# Mutating a minibinder against a DinB-like domain-containing protein

The target is a DinB-like domain-containing protein from Bacteroidota.

Target sequence, possibly one domain of the protein: MKSLYDIETLAEVLDRVSQIKADTTPIWGKMNAAQMMEHCARALDFVTGKTKPPRTLLGYILGSFIKTQYFNDTPWRKNSPTSKQYLVVDDRSFLRGKDRLERLLKEFSLGGMANCTTHPSPFFGKLTAQQHGLGQYKHIDHHLKQFGV

Starting minibinder sequence: MRMTPEEVRAFGRFAFRLIRRMARAGVPLGYFLTEDEIESILASAVSERLGDPDEGERIREEMRDE

The predicted pose of the binder on its target:
């Protein structure tokens, strides 16, 4: 299992992020590259302590059932490929999102476990810094694969 | 939390229906997980618990019209 706290894992992720262009199309799903960058950045906002979202009802119901899938080596199931993708290109939004994502990845990883949020995950409740490092890698890896990298 | 295979299937069907109903009603699902991500993770969890790599996705597709 890879953790985003490992320097080699951070370097891998940053390199994969660097390969994505504003007009890179996803292999599955409905997000364009700019939307994906912002989506991943929002998850890192939480784990770096910038946001403190409330627990979700769905998280209370499903969280324990799915929790191990968030931290294990098994890739999540891909979405259906039936959606047509029309590229919506906004170079400035993409570059801002990419810059923001890269900064947050570095901040989370290099800041170390002591700098990790202690606020409960909206979906899973309280997690250790180690669990956050595993979960954040799995989340970003899923979306990088979604974009072919 | 040891569930029988039938209980796992029943919970999976319930969970997919719940996710989709909440999404259609505009109820927030999560801050950093989309509906598609939650369904993908759920399908993987169902398949792992049943020991069948495809069963979670079969239930996901089965519930598409409900």
């Amino acid at each position: 299992m890879k953790s985003l706290y490992d320097i080699e894992t951070l370097a891998e992720v940053l390199d994969r992020v660097s390969q994505i262009k504003a007009d890179t199309t996803p292999i599955w799903g409905k997000m364009n590259a700019a939307q994906m960058m912002e989506h991943c950045a929002r998850a890192l906002d939480f784990v770096t302590g910038k946001t403190k979202p409330p627990r979700t009802l769905l998280g209370y119901i499903l969280g324990s059932f799915i929790k191990t899938q968030y931290f294990n080596d098994t890739p999540w199931r891909k979405n259906s490929p039936t959606s047509k993708q029309y590229l919506v290109v906004d170079d400035r939004s993409f570059l801002r999102g990419k810059d923001r994502l890269e900064r947050l990845l570095k901040e989370f990883s290099l800041g170390g476990m002591a700098n990790c949020t202690t606020h409960p995950s909206p979906f899973f409740g309280k997690l250790t810094a180690q669990q956050h490092g595993l979960g954040q890698y799995k989340h970003i890896d899923h979306h990088l694969k979604q974009f072919g990298v | 939390m040891r569930m029988t295979p039938e209980e796992v299937r029943a919970f999976g069907r319930f969970a997919f229906r719940l996710i989709r109903r909440m999404a259609r009603a505009g109820v927030p699902l999560g801050y950093f997980l989309t509906e598609d991500e939650i369904e993908s993770i759920l399908a993987s969890a169902v398949s792992e618990r049943l020991g069948d790599p495809d069963e979670g996705e079969r239930i996901r597709e089965e519930m598409r019209d409900e």

Every structure and every change in binding here is a prediction, not a measurement.

1. Q: True or false: Phe32Asp+Ile41Met+Ser44Asn would boost the starting binder's predicted affinity. A: True, predicted affinity rises sharply, and this candidate becomes the baseline, the design that is mutated next and used for comparison. In the binder's second helix, Met41 keeps isoleucine's contacts with target Ile66, Gln69 and Trp76 and also reaches Tyr70 and Phe124, so a longer, flexible side chain may suit this aromatic pocket. Binder Asn44 trades a hydrogen bond to the backbone of target Arg77 for bonds to that side chain and the Pro75 backbone. In the binder's loop, Asp32 stays against target Ala43 but gives up Phe46, Pro122 and a bond to His139. No single mutation can take the credit.

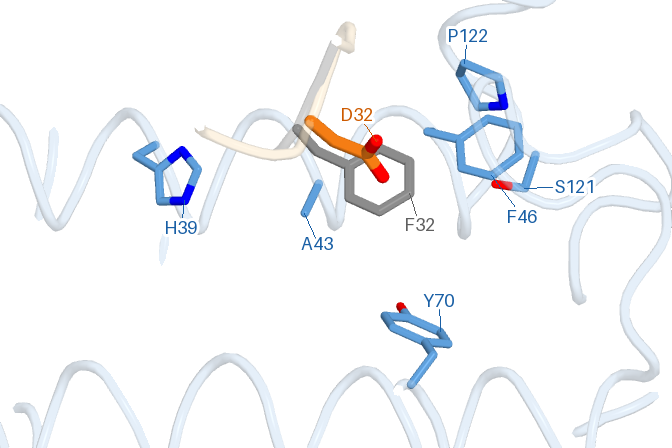
Phe32Asp, with the old side chain gray, the new one orange and target residues, including Ala43, Phe46 and Pro122, blue. Each close-up shows one of several predicted models, with close polar atoms joined by dashes; the text counts only contacts that most of the models share.

2. Q: Does Ala45Leu reduce how well the binder is predicted to hold the target? A: No, the modelled hold is about the same, and the baseline keeps alanine. In the binder's second helix, Leu45 still touches target Phe65 and Ile66 and adds Gln69. Binder Leu42 and Val46 lose touch with target Phe65, however, so the extra bulk may only redistribute the packing.

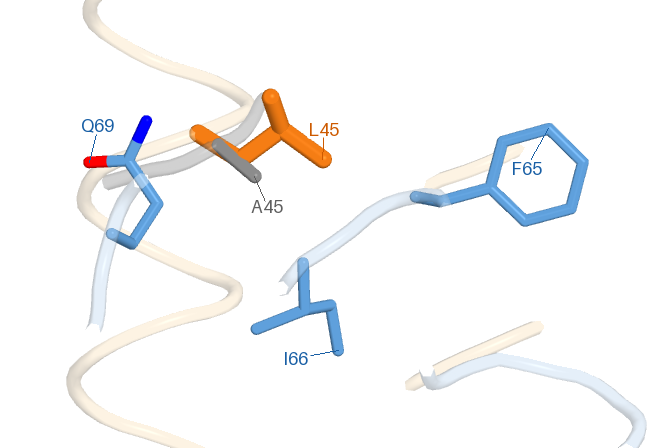
Ala45Leu beside target Phe65, Ile66 and Gln69.

3. Q: Suppose Tyr31Trp+Asn44Arg is introduced. What happens to binding? A: Predicted binding decreases, and neither mutation is kept. Trp31, in the binder's loop, adds target Arg42 and Phe46 to tyrosine's contacts with Thr51, Pro53 and Pro122. Binder Arg44 retains the bond to the backbone of target Pro75 but puts a positive charge close to target Arg77. That repulsion could outweigh any benefit from the larger ring.

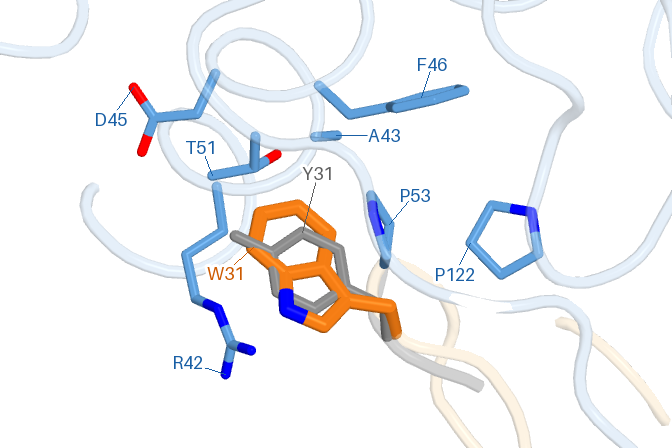
Tyr31Trp among target Arg42, Phe46, Thr51, Pro53 and Pro122.

4. Q: Would the Tyr31Glu candidate outcompete the baseline for the target? A: Plausibly not; they are predicted to be evenly matched, so tyrosine stays. The ring's contacts with target Thr51, Pro53 and Pro122 disappear, and glutamate only grazes target Arg42. Binder Leu29 also loses its backbone hydrogen bond to target Thr56. The level result suggests that this ring contributes less than its contacts imply.

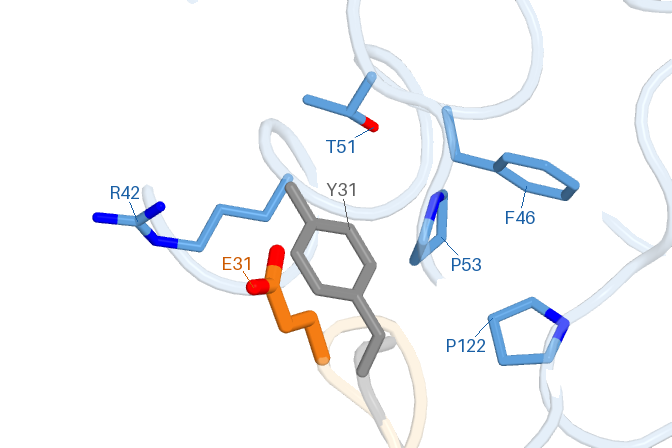
Tyr31Glu with target Arg42, Thr51, Pro53 and Pro122.

5. Q: What verdict would you give Ala43Val+Arg64Glu for binding the target? A: Favourable; computed binding goes up, and both mutations enter the baseline. In the binder's second helix, Ala43 only brushes target Arg77, whereas valine rests against it, probably using the hydrocarbon part of the arginine. Binder Arg60 also gains a hydrogen bond to the backbone of target Lys78. Position 64, in the binder's third helix, has no lasting target contact before or after, though a longer-range charge effect remains possible.

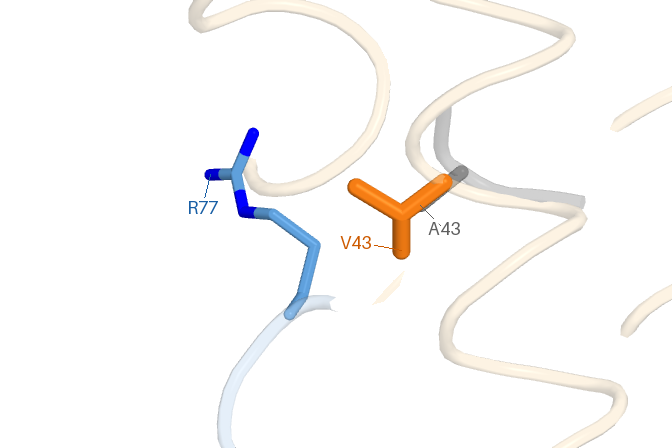
Ala43Val next to target Arg77.

6. Q: True or false: Gly12Ala+Val43Ala would raise the modelled affinity. A: False; modelled affinity goes down, and the baseline stands. Position 12, in the binder's first helix, makes no stable target contact as either residue. Restoring binder Ala43 leaves only a faint touch on target Arg77, and the bond from binder Arg60 to target Lys78 goes too. This supports a role for valine, although neither comparison changes it alone.

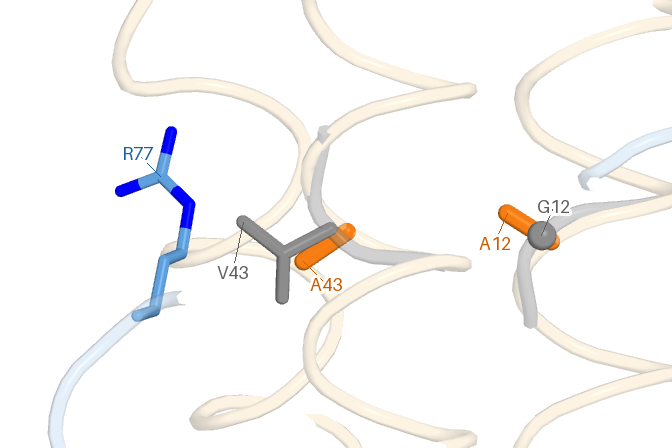
Gly12Ala+Val43Ala, shown with target Arg77.

7. Q: Does Leu29Val+Met41Glu loosen the binder's predicted hold? A: Yes, the predicted hold is greatly reduced, and the pair is dropped. In the binder's loop, Val29 still meets target Leu58 but lacks the backbone bond to Thr56. Binder Glu41 gains a hydrogen bond to target Trp76 and a salt bridge with Lys138, while losing Gln69 and Phe124. A likely reading is that these polar bonds cannot repay the cost of burying a charge among aromatic rings, though the loop mutation may share the blame.

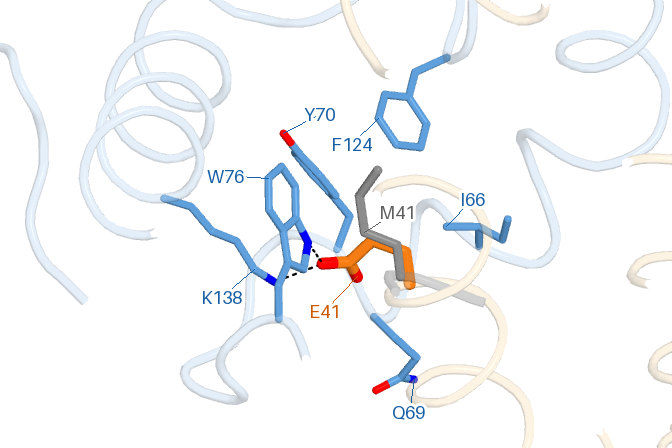
Met41Glu amid target Ile66, Tyr70, Trp76, Phe124 and Lys138.

8. Q: If Ile19Val+Asp36Asn+Glu37Arg goes in, what happens to binding? A: Computed binding falls steeply, so none is carried forward. In the binder's second helix, Glu37 hydrogen-bonds to target His39, His139 and His143, and of these arginine keeps only His143. A long, positive side chain probably suits this histidine cluster poorly. Binder Asn36 touches target Asn79 as aspartate does, while Val19, in the binder's first helix, keeps target Leu58 but loses Leu62. The lost negative charge and thinner packing may add to the cost.

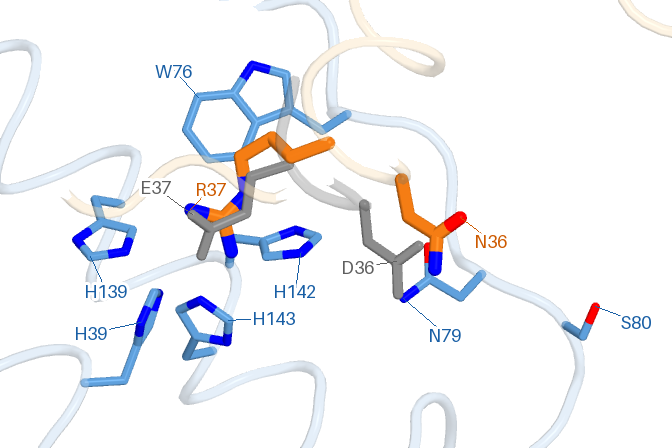
Asp36Asn+Glu37Arg near target His39, Trp76, Asn79, His139 and His143.

9. Q: Would the Asp32Val+Ser40Trp+Arg49Lys candidate outcompete the baseline? A: No, it is predicted to lose, and it is set aside. Binder Val32 touches target Ala43 just as aspartate does. In the binder's second helix, Trp40 still lies against target Arg77 and Lys49 against target Phe65, but each loses the hydrogen bond to its partner's backbone. Those bonds may matter more than the tryptophan's added contact with target Asn79.

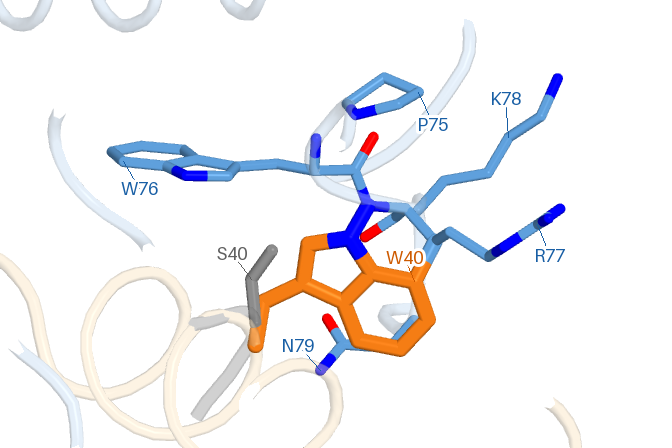
Ser40Trp alongside the target stretch from Pro75 to Asn79.

10. Q: How would you judge Asn44Gln+Glu61Arg+Asp65Ala for binding? A: Unfavourable; expected binding goes down, and the baseline is unchanged. The longer binder Gln44 bonds to the side chain of target Arg77 in place of the Pro75 backbone, and binder Arg60 loses its bond to target Lys78. Positions 61 and 65, in the binder's third helix, make no lasting target contact, but both mutations leave the binder more positive. Either the altered reach or the charge could be responsible.

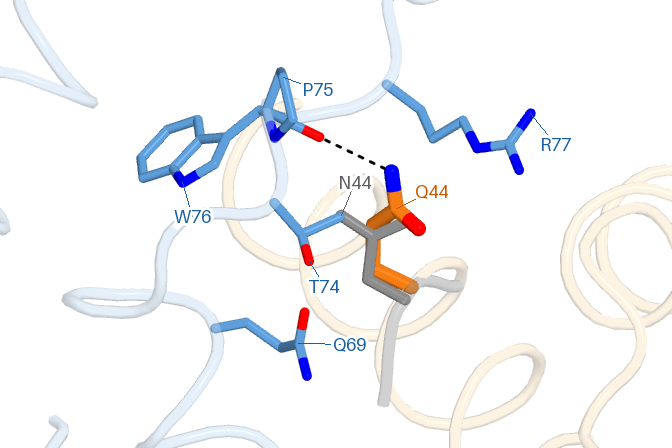
Asn44Gln with target Gln69, Thr74, Pro75 and Arg77.

11. Q: True or false: Ile19Val+Ile38Leu would improve the computed affinity. A: False; computed affinity drops, and both isoleucines stay. Binder Ile19 sits against target Leu58 and Leu62, which the shorter valine scarcely reaches. In the binder's second helix, Leu38 preserves the contact with target Phe123. Looser hydrophobic packing by the first helix is a plausible cause, especially as binder Met22 also parts from target Leu57, but the two mutations cannot be separated here.

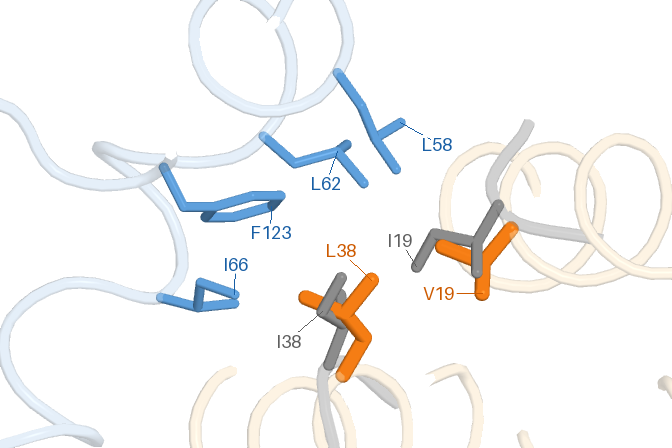
Ile19Val+Ile38Leu beside target Leu58, Leu62, Ile66 and Phe123.

12. Q: Does Glu37Asp weaken the binder's modelled hold? A: No, the modelled hold becomes firmer, and this candidate is the new baseline. Binder Asp37 keeps the hydrogen bonds to target His39, His139 and His143 and the contact with Trp76. Binder Thr34 takes over the packing against target His39, and binder Ser40 gains a backbone-to-backbone bond with target Arg77. The same charge on a shorter side chain seems to let the neighbouring residues settle more snugly.

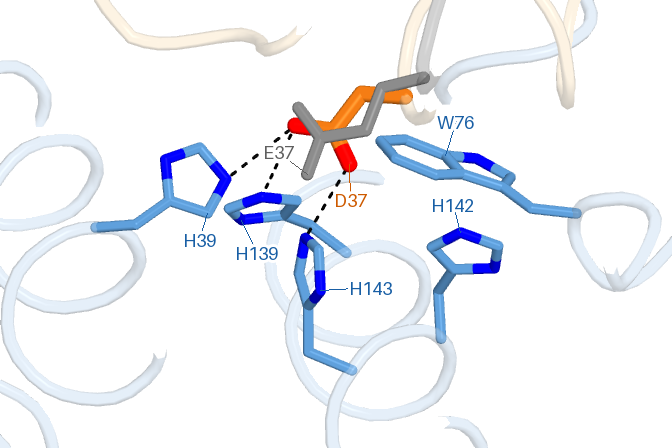
Glu37Asp with target His39, Trp76, His139, His142 and His143.

13. Q: Suppose Leu33Tyr is introduced. How does binding respond? A: Predicted binding decreases greatly, so leucine remains. In the binder's loop, Tyr33 keeps leucine's contacts with target Phe123 and Phe124 and extends to Trp76 and His139. Meanwhile, binder Ser40 loses its packing and backbone-to-backbone bond with target Arg77. The bigger, more polar side chain may crowd the site that binder Asp37 occupies, so added contacts need not mean a better fit.

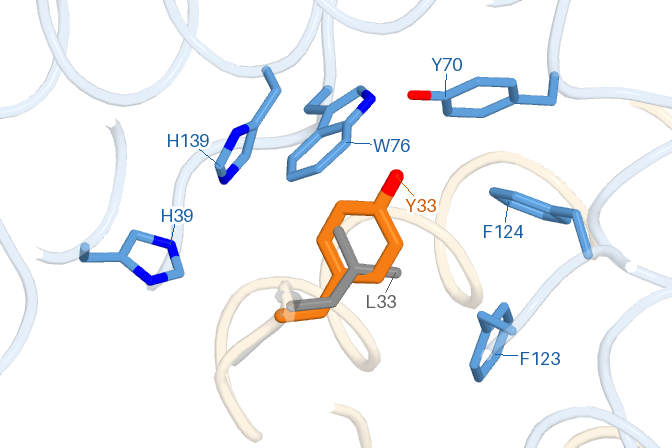
Leu33Tyr among target Trp76, Phe123, Phe124 and His139.

14. Q: Would the Ala45Thr candidate beat the baseline to the target? A: No, it is expected to lose, and alanine is retained. Either residue touches target Phe65, but with threonine, binder Arg49 loses its bond to that residue's backbone, and binder Ser40 its backbone pairing with target Arg77. Since leucine is tolerated here on an earlier baseline, size alone is an unlikely cause. Threonine's polarity, or its branching close to the helix backbone, fits better.

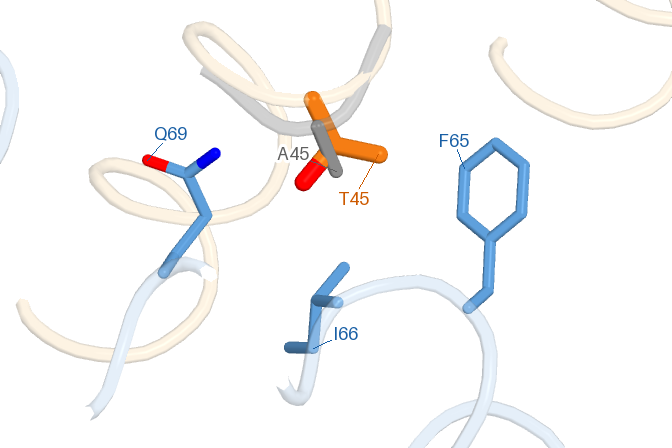
Ala45Thr near target Phe65, Ile66 and Gln69.

15. Q: What verdict does Asp37Glu+Asn44Asp deserve? A: Strongly unfavourable; predicted binding goes far down, and neither is adopted. Binder Glu37 still bonds to the target histidines, but it undoes the mutation of candidate 12, and the contacts gained there by binder Thr34 and Ser40 vanish. Binder Asp44 forms a salt bridge with target Arg77 yet loses the bond to the Pro75 backbone, presumably because a carboxylate cannot donate a hydrogen bond as asparagine can. The size of the drop hints that both mutations hurt.

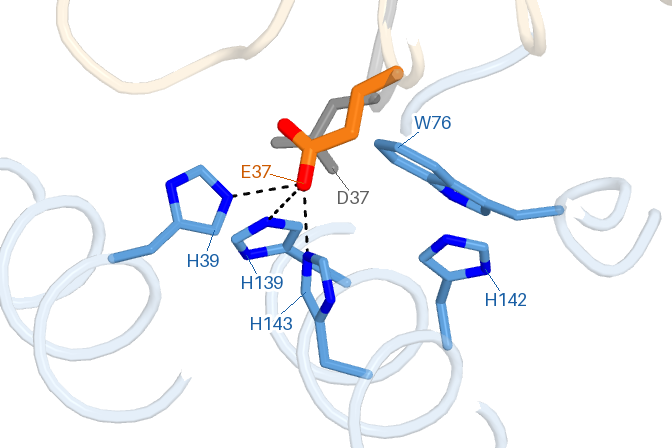
Asp37Glu beside target His39, Trp76, His139 and His143.

16. Q: True or false: Tyr31Phe+Arg49Val+Arg60Leu would lift the expected affinity. A: False; expected affinity falls a long way, and the baseline stays. Binder Phe31 shifts from target Pro122 to Arg42, Phe46 and Thr51 while keeping Pro53. Binder Val49 and Leu60 cannot replace the arginines' hydrogen bonds to the backbones of target Phe65 and Lys78, respectively. Because binder position 31 tolerates even glutamate in candidate 4, the lost arginines are the likelier cause.

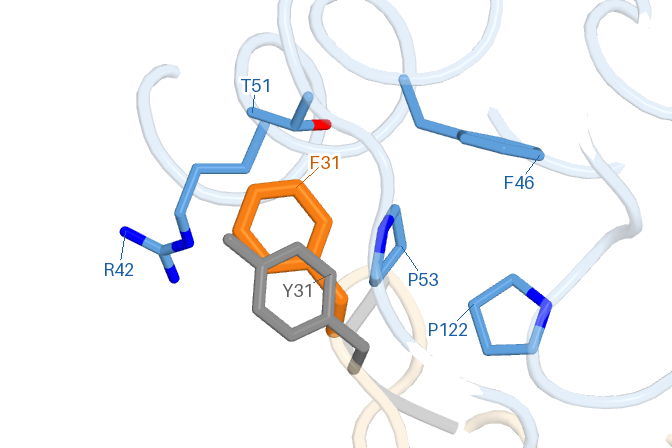
Tyr31Phe with target Arg42, Phe46, Thr51, Pro53 and Pro122.

17. Q: Does Pro53Lys reduce the binder's computed hold on the target? A: No, the computed hold is essentially unaffected, and the baseline keeps proline. This binder residue, in the loop before the third helix, hydrogen-bonds to target Arg77 through its backbone. Lysine preserves that bond, which may be why the swap matters so little.

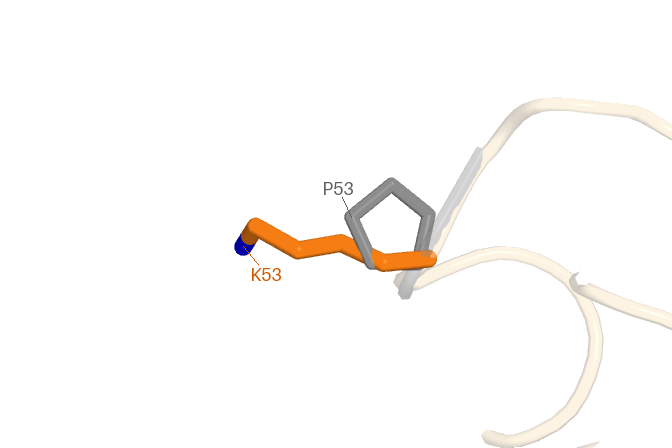
Pro53Lys on the binder, with no target residue close enough to be drawn.

The best design overall is candidate 12, which carries Phe32Asp+Glu37Asp+Ile41Met+Ala43Val+Ser44Asn+Arg64Glu. It is predicted to bind far better than the starting design, and its interface is modelled with confidence.

Final sequence: MRMTPEEVRAFGRFAFRLIRRMARAGVPLGYDLTEDDIESMLVNAVSERLGDPDEGERIREEMEDE

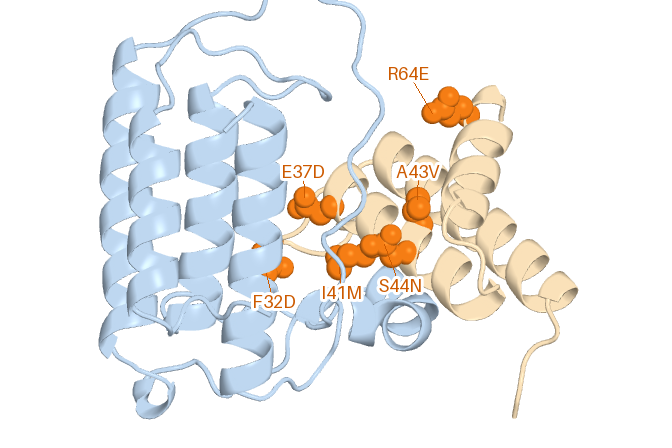
The whole final complex, with the target pale blue, the binder pale orange and the side chains that differ from the start as orange spheres.

The predictions favour a binder anchored by its second helix. At binder position 37, they prefer a short acid, aspartate over glutamate, facing target His39, His139 and His143. They also appear to favour a flexible, uncharged Met41 in the pocket lined by target Tyr70, Trp76 and Phe124, a Val43 against target Arg77, and an Asn44 that donates a hydrogen bond to the backbone of target Pro75, although these preferences all come from combined mutations.

Around that core, the favoured design keeps binder Ser40, Arg49 and Arg60 bonded to the target's backbone, binder Leu33 against target Phe123 and Phe124, and a hydrophobic first helix whose Ile19 reaches target Leu58 and Leu62. Binder positions 31 and 53 look more forgiving.

The clearest things to avoid in the binder are tyrosine at 33 and threonine at 45, each of which lowers predicted binding on its own. The combined candidates also argue against arginine at 37, a charge at 41 or 44, a shorter side chain at 19, and trading hydrogen bonds to the target's backbone for hydrophobic contact.